Q: The target is Protein yippee-like from Paramecium, with this sequence: MGRLILEYLDGNRIYVCKKCRIHLTNFQNRISKNFKGGTGQAYLFDLGINYHVGLPVDKDLLTGKHTVQDLMCNGCCEIIGWKYIKAFRESEKYKEGKIIIEKYFIEKIKWK

The starting binder is: MRERLIEFFLKNMPGLSESKAAMYAFIALDYVESQALAGEGISAEEVEEDEEHYLRLAAKFRSPAKRRLFRQYIRDLIEELKRLRRNQ

Here is the predicted structure of the unmutated complex.
């Protein structure tokens, strides 16, 4: 596990921002491929680095009310997904603290 | 199918939180779907990656008997999904 402000992650399979190539997360942290965002398929990750978040916003999703923040790449400041802050249904609370990154904005690379 | 996996983990891993069971169910489901879709537009690399996560998950069952039960349950789910896809 790397530190939040550093570009270092465990393992050699890294997801980088397509635009600015900074390290965002890794294969080890990928939980699910079965999410969707505005650009299409999105991945749920347990942990990420080199990002910042926007203001909390309440949203009424098909799976119930959630509080989320836009997730933005620290390198290029593009919105690349969102972070779950609160899920109001008990069955959805597994998402809390986790991040979504849309596949469109990232590329998996092998890193030594 | 995901809810069935959650119930399986809660029953077979005493003390597991509902949150962790939901996360494990996602890992298992990615693998089930990868296996059912193998050779039908999913890359071999993607199938191998999902299998890697699955194998790490299976290793969390310390008992060899529980691990065998889990693997058989997953095989049954894969076959069920393949059958549903053929009958469409």
């Amino acid at each position: 596990m790397g530190r939040l402000i550093l570009e270092y992650l465990d393992g050699n399979r890294i997801y980088v921002c397509k635009k600015c190539r900074i390290h965002l997360t890794n294969f080890q942290n990928r939980i699910s491929k079965n999410f969707k965002g505005g650009t299409g398929q999105a991945y749920l990750f347990d942990l990420g680095i080199n990002y910042h978040v926007g203001l909390p916003v309440d949203k009424d999703l098909l799976t119930g009310k959630h509080t989320v923040q836009d997730l933005m790449c620290n390198g290029c400041c593009e919105i690349i997904g969102w972070k779950y802050i609160k899920a109001f249904r008990e069955s959805e609370k597994y998402k809390e603290g986790k991040i979504i990154i849309e596949k469109y904005f990232i590329e998996k690379i092998k890193w030594k | 199918m995901r809810e069935r996996l959650i119930e399986f983990f809660l029953k077979n891993m005493p003390g597991l939180s509902e949150s962790k069971a939901a996360m494990y169910a996602f890992i298992a489901l990615d693998y089930v779907e990868s296996q059912a879709l193998a050779g039908e537009g999913i890359s071999a690399e993607e199938v191998e990656e999902d299998e890697e996560h699955y194998l790490r998950l299976a290793a969390k069952f310390r008992s060899p008997a529980k691990r065998r039960l889990f693997r058989q349950y997953i095989r049954d789910l894969i076959e069920e999904l393949k059958r549903l896809r053929r009958n469409q």

A: All structures here, and all gains, losses or ties in binding, are computed rather than measured.

Q: The first round is Ser19Asp, where the binder's serine rests against target Tyr94. What happens?

A: Predicted affinity holds steady. Aspartate still meets Tyr94, so a small acid seems tolerated. The starting binder remains the template, the best design so far and the one each round builds on.

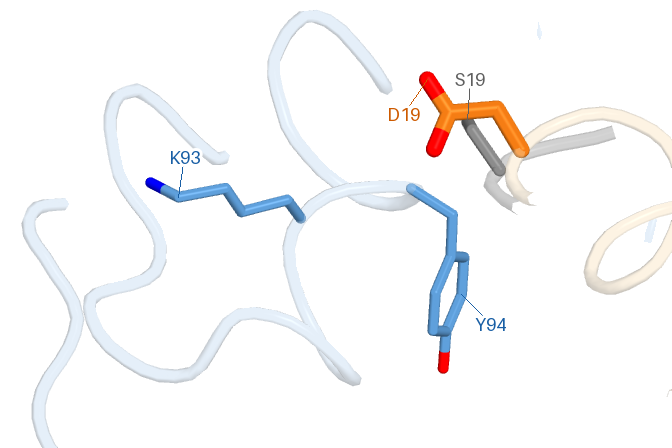
Ser19Asp is shown near target Lys93 and Tyr94, with the old side chain gray, the new one orange and target residues blue. The close-ups each come from a single predicted structure, whose polar contacts are dashed; the description keeps to bonds found in a majority of the models.

Q: What about Glu49Met? This glutamate in binder helix 3 touches target Phe27 and forms salt bridges with Arg30 and Lys108.

A: Predicted affinity falls. Methionine lies against target Arg13, Phe27 and Lys108, but that packing probably cannot repay the lost charge pairing.

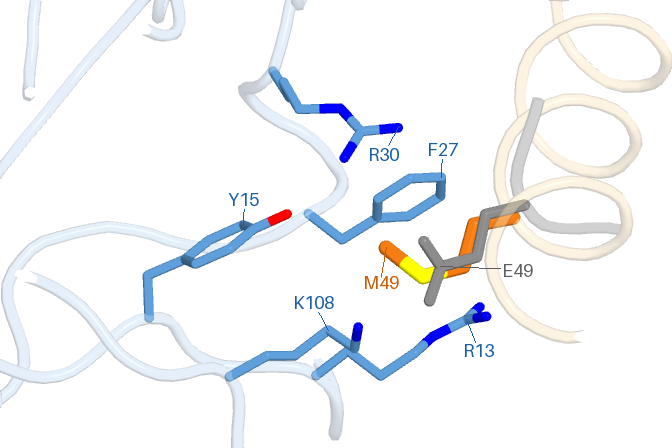
Glu49Met appears among target Arg13, Phe27, Arg30 and Lys108.

Q: Met23Glu and Phe26Asp come together in helix 2. The methionine contacts target Ile31 and Lys98, and the phenylalanine target Ser32, Phe35 and Tyr94.

A: Predicted affinity falls sharply, and the binder cannot be placed reliably. Two neighbouring acids may be too costly on a partly hydrophobic surface, though this round cannot separate their effects.

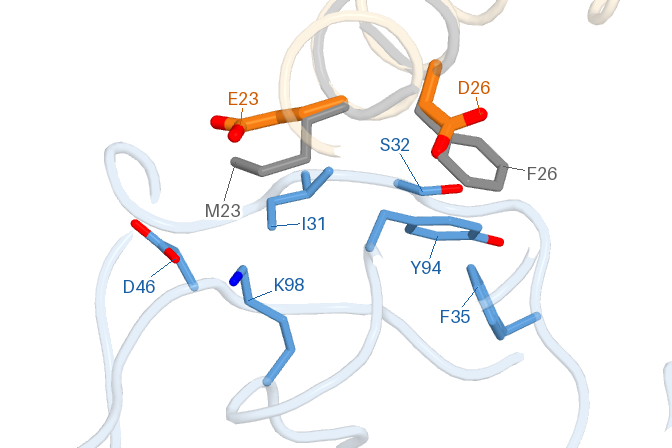
Met23Glu and Phe26Asp are overlaid on the earlier pose, near target Ile31, Phe35 and Tyr94.

Q: How about Ser19Trp with Glu52Gln? The serine meets target Tyr94, while the glutamate pairs with target Arg13 and touches Phe27.

A: There is a fall in predicted affinity, with no dependable binding arrangement. Either tryptophan's bulk or glutamine's lack of charge could be responsible.

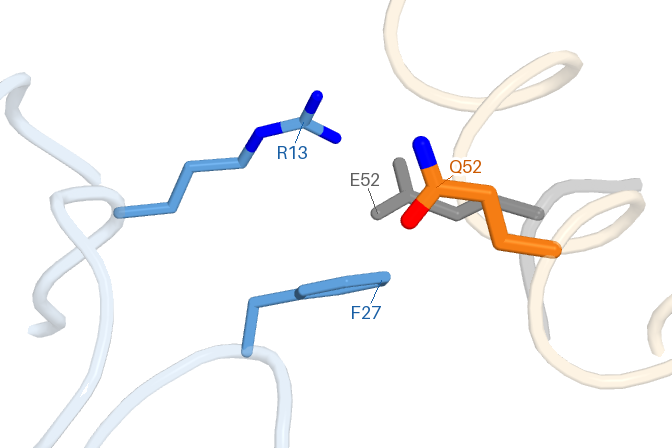
Glu52Gln is drawn with target Arg13 and Phe27.

Q: Ile42Val shortens a binder loop residue that only grazes target Lys33. Does it matter?

A: Predicted affinity is about the same, so the template stays. Valine has no lasting contact with the target, suggesting a peripheral position.

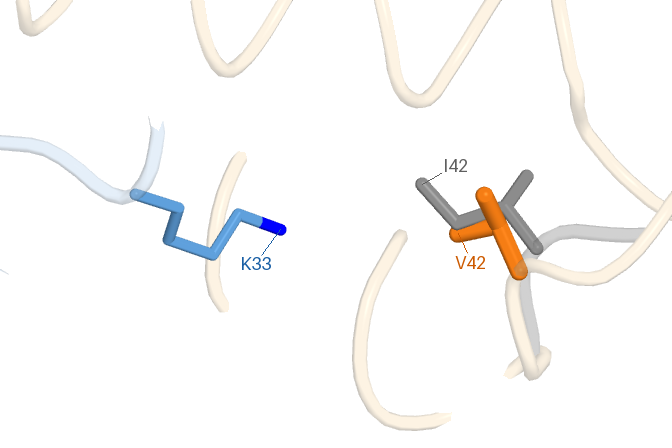
Ile42Val is shown with target Lys33.

Q: What does Phe26Asp do alone, removing the ring that lies against target Ser32, Phe35 and Tyr94?

A: Predicted affinity rises greatly, and this becomes the template. Binder Asp26 hydrogen-bonds to target Asn34 and Tyr94, and through its backbone to Ser32. Elsewhere, binder Arg2 gains a salt bridge to target Glu92, although binder Asp30 and Glu33 give up hydrogen bonds to target Asn34. This patch seems to suit a short hydrogen-bond acceptor better than an aromatic ring.

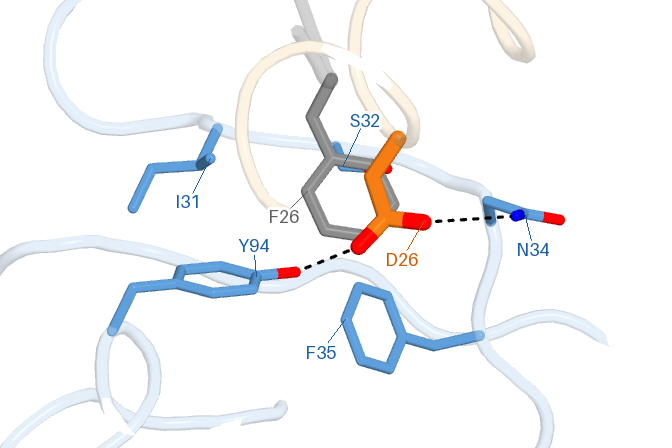
Phe26Asp appears among target Ser32, Asn34, Phe35 and Tyr94.

Q: On that template, Met23Glu comes with Arg75Asp. The methionine now touches target Ile31 and Tyr94, while the helix 4 arginine has no stable target partner.

A: The pair makes predicted affinity fall. Binder Glu23 keeps target Tyr94 but loses Ile31, plausibly because a carboxylate matches that hydrocarbon poorly. The charge reversal in helix 4 might also contribute.

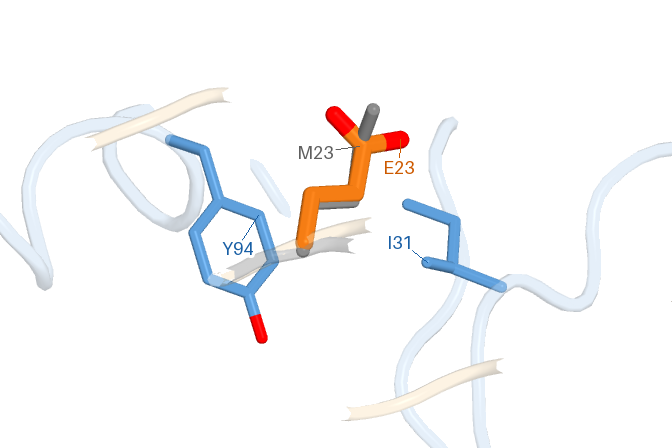
Met23Glu is shown beside target Ile31 and Tyr94.

Q: And Glu18Pro with Met23Leu? The glutamate leans on target Ser91, and the methionine on target Ile31 and Tyr94.

A: Again predicted affinity falls. Proline retains target Ser91, but leucine reaches only Tyr94. Methionine's length may matter as well as its hydrophobicity, or proline may disturb helix 2.

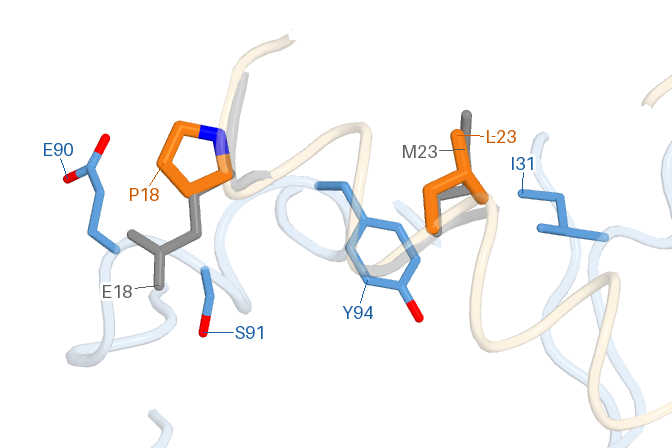
Glu18Pro and Met23Leu appear with target Ile31, Ser91 and Tyr94.

Q: Next are Lys20Arg and His53Leu. The lysine makes no regular target contact, whereas the histidine sits against target Phe27 and hydrogen-bonds to the backbone of Arg30.

A: They leave predicted affinity level and are not kept. Leucine preserves the contact with target Phe27 without the hydrogen bond, which hints that the bond is dispensable. Binder Arg20 finds no steady partner.

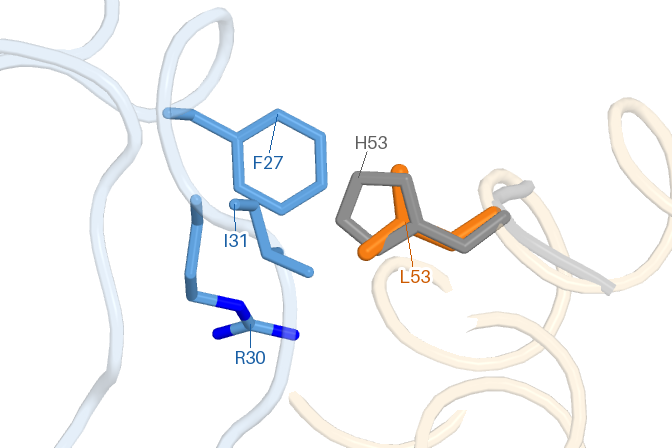
His53Leu is drawn near target Phe27, Arg30 and Ile31.

Q: What follows from Glu33Pro and Glu45Lys? Binder Glu33 brushes target Asn34, and binder Glu45 forms a salt bridge with target Lys108.

A: Predicted affinity falls steeply, and the binder's placement becomes uncertain. Proline could break helix 2, and lysine could repel target Lys108. Either might be enough.

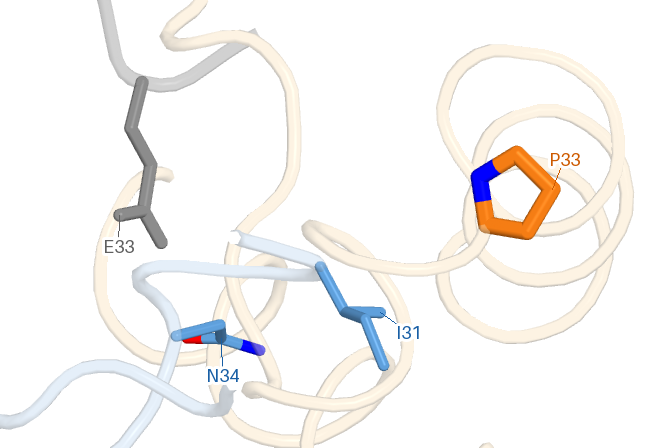
Glu33Pro is superimposed on the earlier pose beside target Ile31 and Asn34.

Q: Consider Asp30Tyr. The aspartate nestles against target Ser32 and Lys33, hydrogen-bonding to Ser32 and the backbone of Lys33 and Asn34.

A: This replacement brings a large fall in predicted affinity. Tyrosine merely touches target Lys33, the binder shifts, and its Arg2 loses target Glu92. The bulky ring probably cannot reproduce the aspartate's close bonding to this target loop.

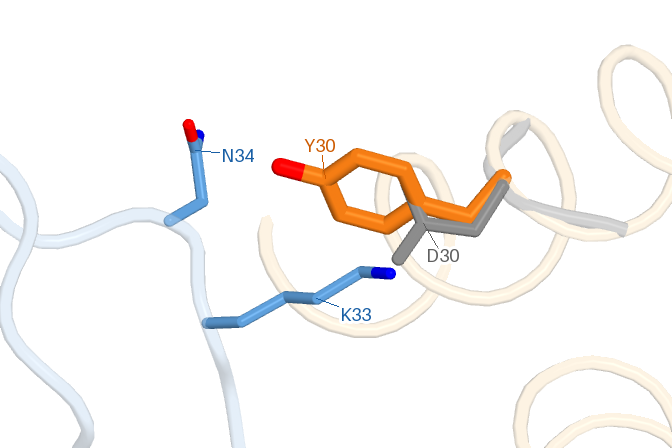
Asp30Tyr is shown near target Lys33 and Asn34, with the old binder laid onto the new pose.

Q: Now Met23Glu is paired with Val32Ile. The methionine contacts target Ile31 and Tyr94, and the valine has no consistent target contact.

A: Predicted affinity falls a long way, leaving no trustworthy structure to inspect. Every variant carrying Met23Glu has lost ground, which casts suspicion on that acid, though none isolates it.

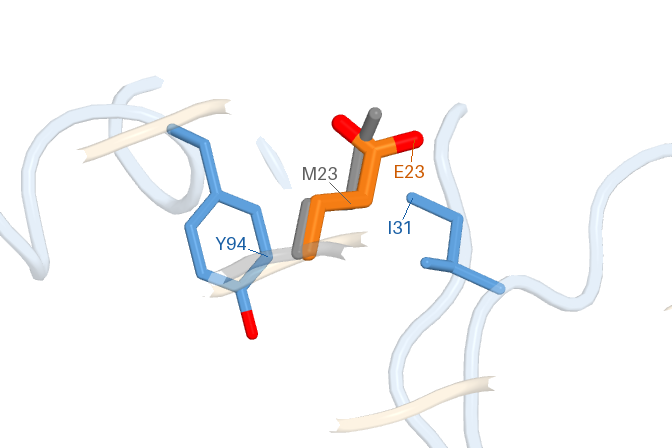
Met23Glu is overlaid on the earlier pose near target Ile31 and Tyr94.

Q: What does His53Asp do, where histidine meets target Phe27 and the Arg30 backbone?

A: Predicted affinity falls heavily. The binder docks differently, with its Asp53 engaging target Lys108 and Trp111. A small charged group is likely a poor partner for the target's Phe27 ring.

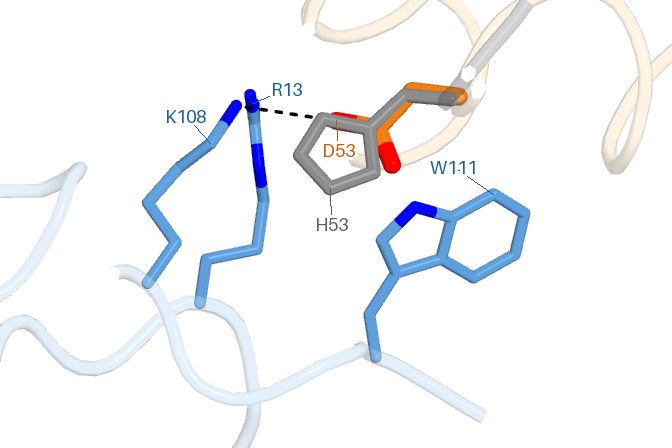
His53Asp appears with target Arg13, Lys108 and Trp111, the old binder laid onto the new pose.

Q: And Ser19Asn? In this template, the serine hydrogen-bonds to the backbone of target Tyr94.

A: Here predicted affinity falls. Asparagine keeps that bond and adds packing against target Lys93 and Tyr94, so the contacts do not explain the loss.

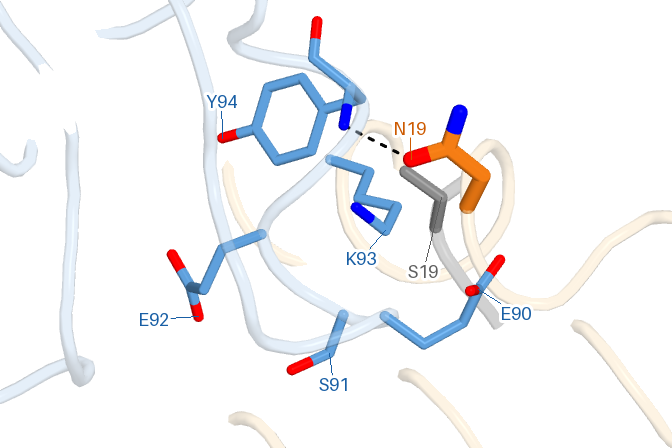
Ser19Asn is drawn beside the target stretch from Glu90 to Tyr94.

Q: How do Glu33Gln and Lys60Arg fare? The glutamate just reaches target Asn34, and the lysine has no settled target partner.

A: Predicted affinity hardly moves, and the template is unchanged. Glutamine hydrogen-bonds to target Asn34, apparently for little net benefit, while the arginine stays unengaged.

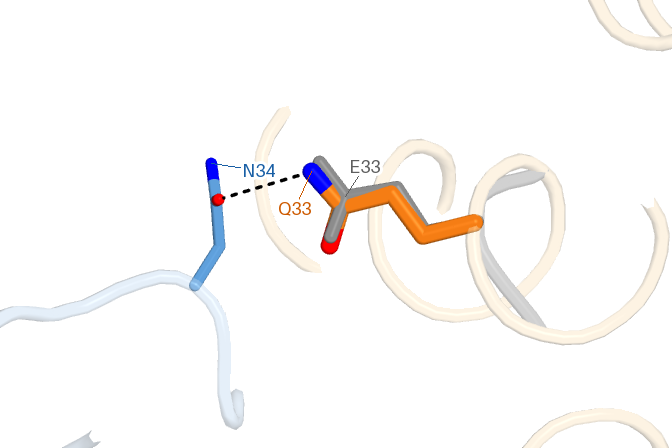
Glu33Gln is shown with target Asn34.

Q: His53Ile comes with Arg71Glu. The histidine contacts target Phe27 and the Arg30 backbone, while the helix 4 arginine lacks a stable target contact.

A: Predicted affinity rises, and both replacements join the template. Isoleucine lies against target Phe27, and binder Glu71 stays unengaged. Isoleucine's shape may suit the ring, but leucine made the same contact without a gain, so hydrophobicity alone is an unlikely explanation. The charge reversal could be helping indirectly.

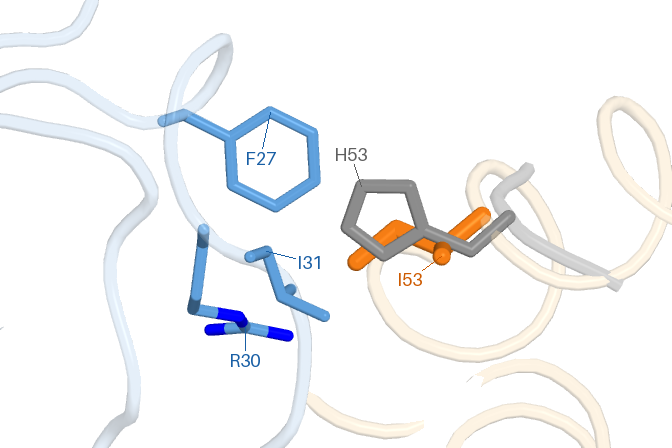
His53Ile appears near target Phe27, Arg30 and Ile31.

Q: What about Arg2His in helix 1? The arginine pairs with target Glu92, while lying near the similarly charged target Lys95.

A: The fall in predicted affinity is large. Histidine makes no lasting contact, and binder Asp30 loses part of its hold on the target loop. Arginine's reach and positive charge seem to anchor this side of the interface.

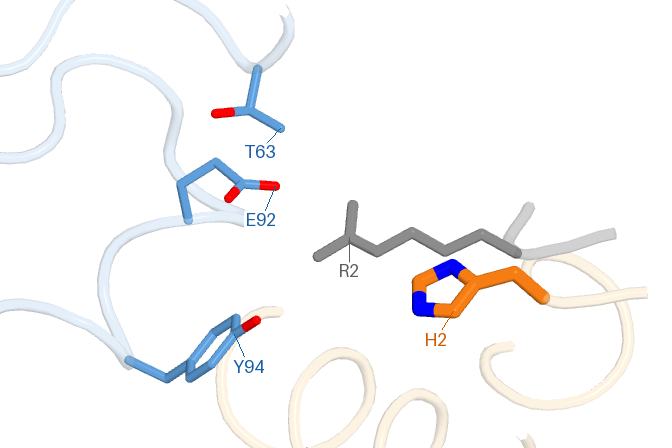
Arg2His is drawn with target Thr63, Glu92 and Tyr94.

Q: Asp50Ala and Glu52Leu both alter helix 3. The aspartate forms salt bridges with target Arg30 and Lys33, and the glutamate pairs with target Arg13 and touches Phe27.

A: Predicted affinity falls sharply. Alanine scarcely reaches target Arg30, and leucine keeps only Phe27. Nearby binder acids pick up target Arg13 and Arg30, but apparently cannot make up for the lost bridges. Which replacement costs more is unresolved.

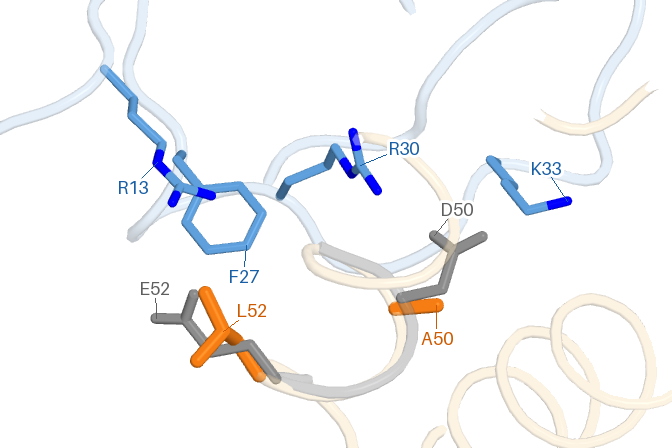
Asp50Ala and Glu52Leu appear among target Arg13, Phe27, Arg30 and Lys33.

Q: Ala22Gly removes a methyl group resting on target Ser91 and Tyr94. What results?

A: Predicted affinity is essentially unchanged, so the template keeps alanine. Glycine only skims those residues, but binder Arg2 gains hydrogen bonding to target Ser91, which may compensate.

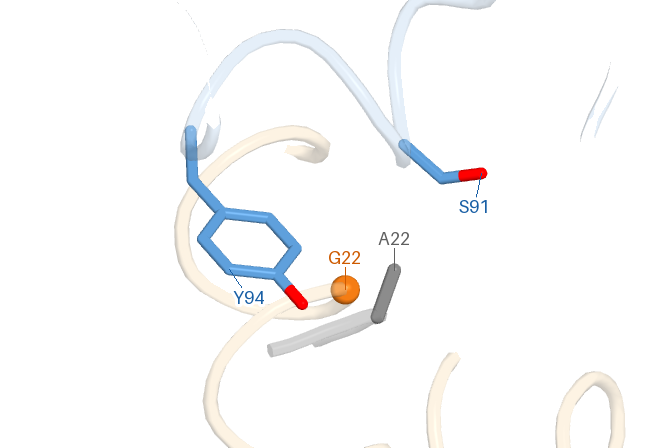
Ala22Gly is shown beside target Ser91 and Tyr94.

Q: Which design is best overall?

A: It is the template carrying Phe26Asp, His53Ile and Arg71Glu, with a confidently modelled interface and predicted affinity far above the start. Its sequence is: MRERLIEFFLKNMPGLSESKAAMYADIALDYVESQALAGEGISAEEVEEDEEIYLRLAAKFRSPAKRRLFEQYIRDLIEELKRLRRNQ

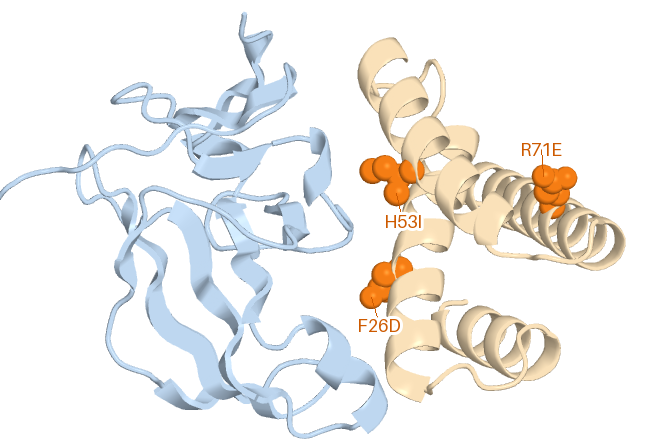
The whole final complex shows the target in pale blue, the binder in pale orange and side chains that differ from the start as orange spheres.

Q: What does this target want from a binder?

A: The predictions favor short acids at binder positions 26 and 30, hydrogen-bonding to target Tyr94 and the loop from Ser32 to Asn34. Around them, they favor arginine at position 2 to reach target Glu92, a small serine at 19, and probably methionine at 23 to span target Ile31 and Tyr94.

On helix 3, they favor an acidic face, with binder Glu45, Glu46, Glu49, Asp50 and Glu52 meeting target Arg13, Arg30, Lys33, Lys103 and Lys108. Position 53 calls for an uncharged side chain against target Phe27, isoleucine in the best design.

The predictions argue against a bulky ring at binder position 30, an acid at 53, shortening Arg2 and stripping charge from the acidic face. An acid at 23 and prolines in helix 2 also look risky, though that evidence comes only from paired replacements.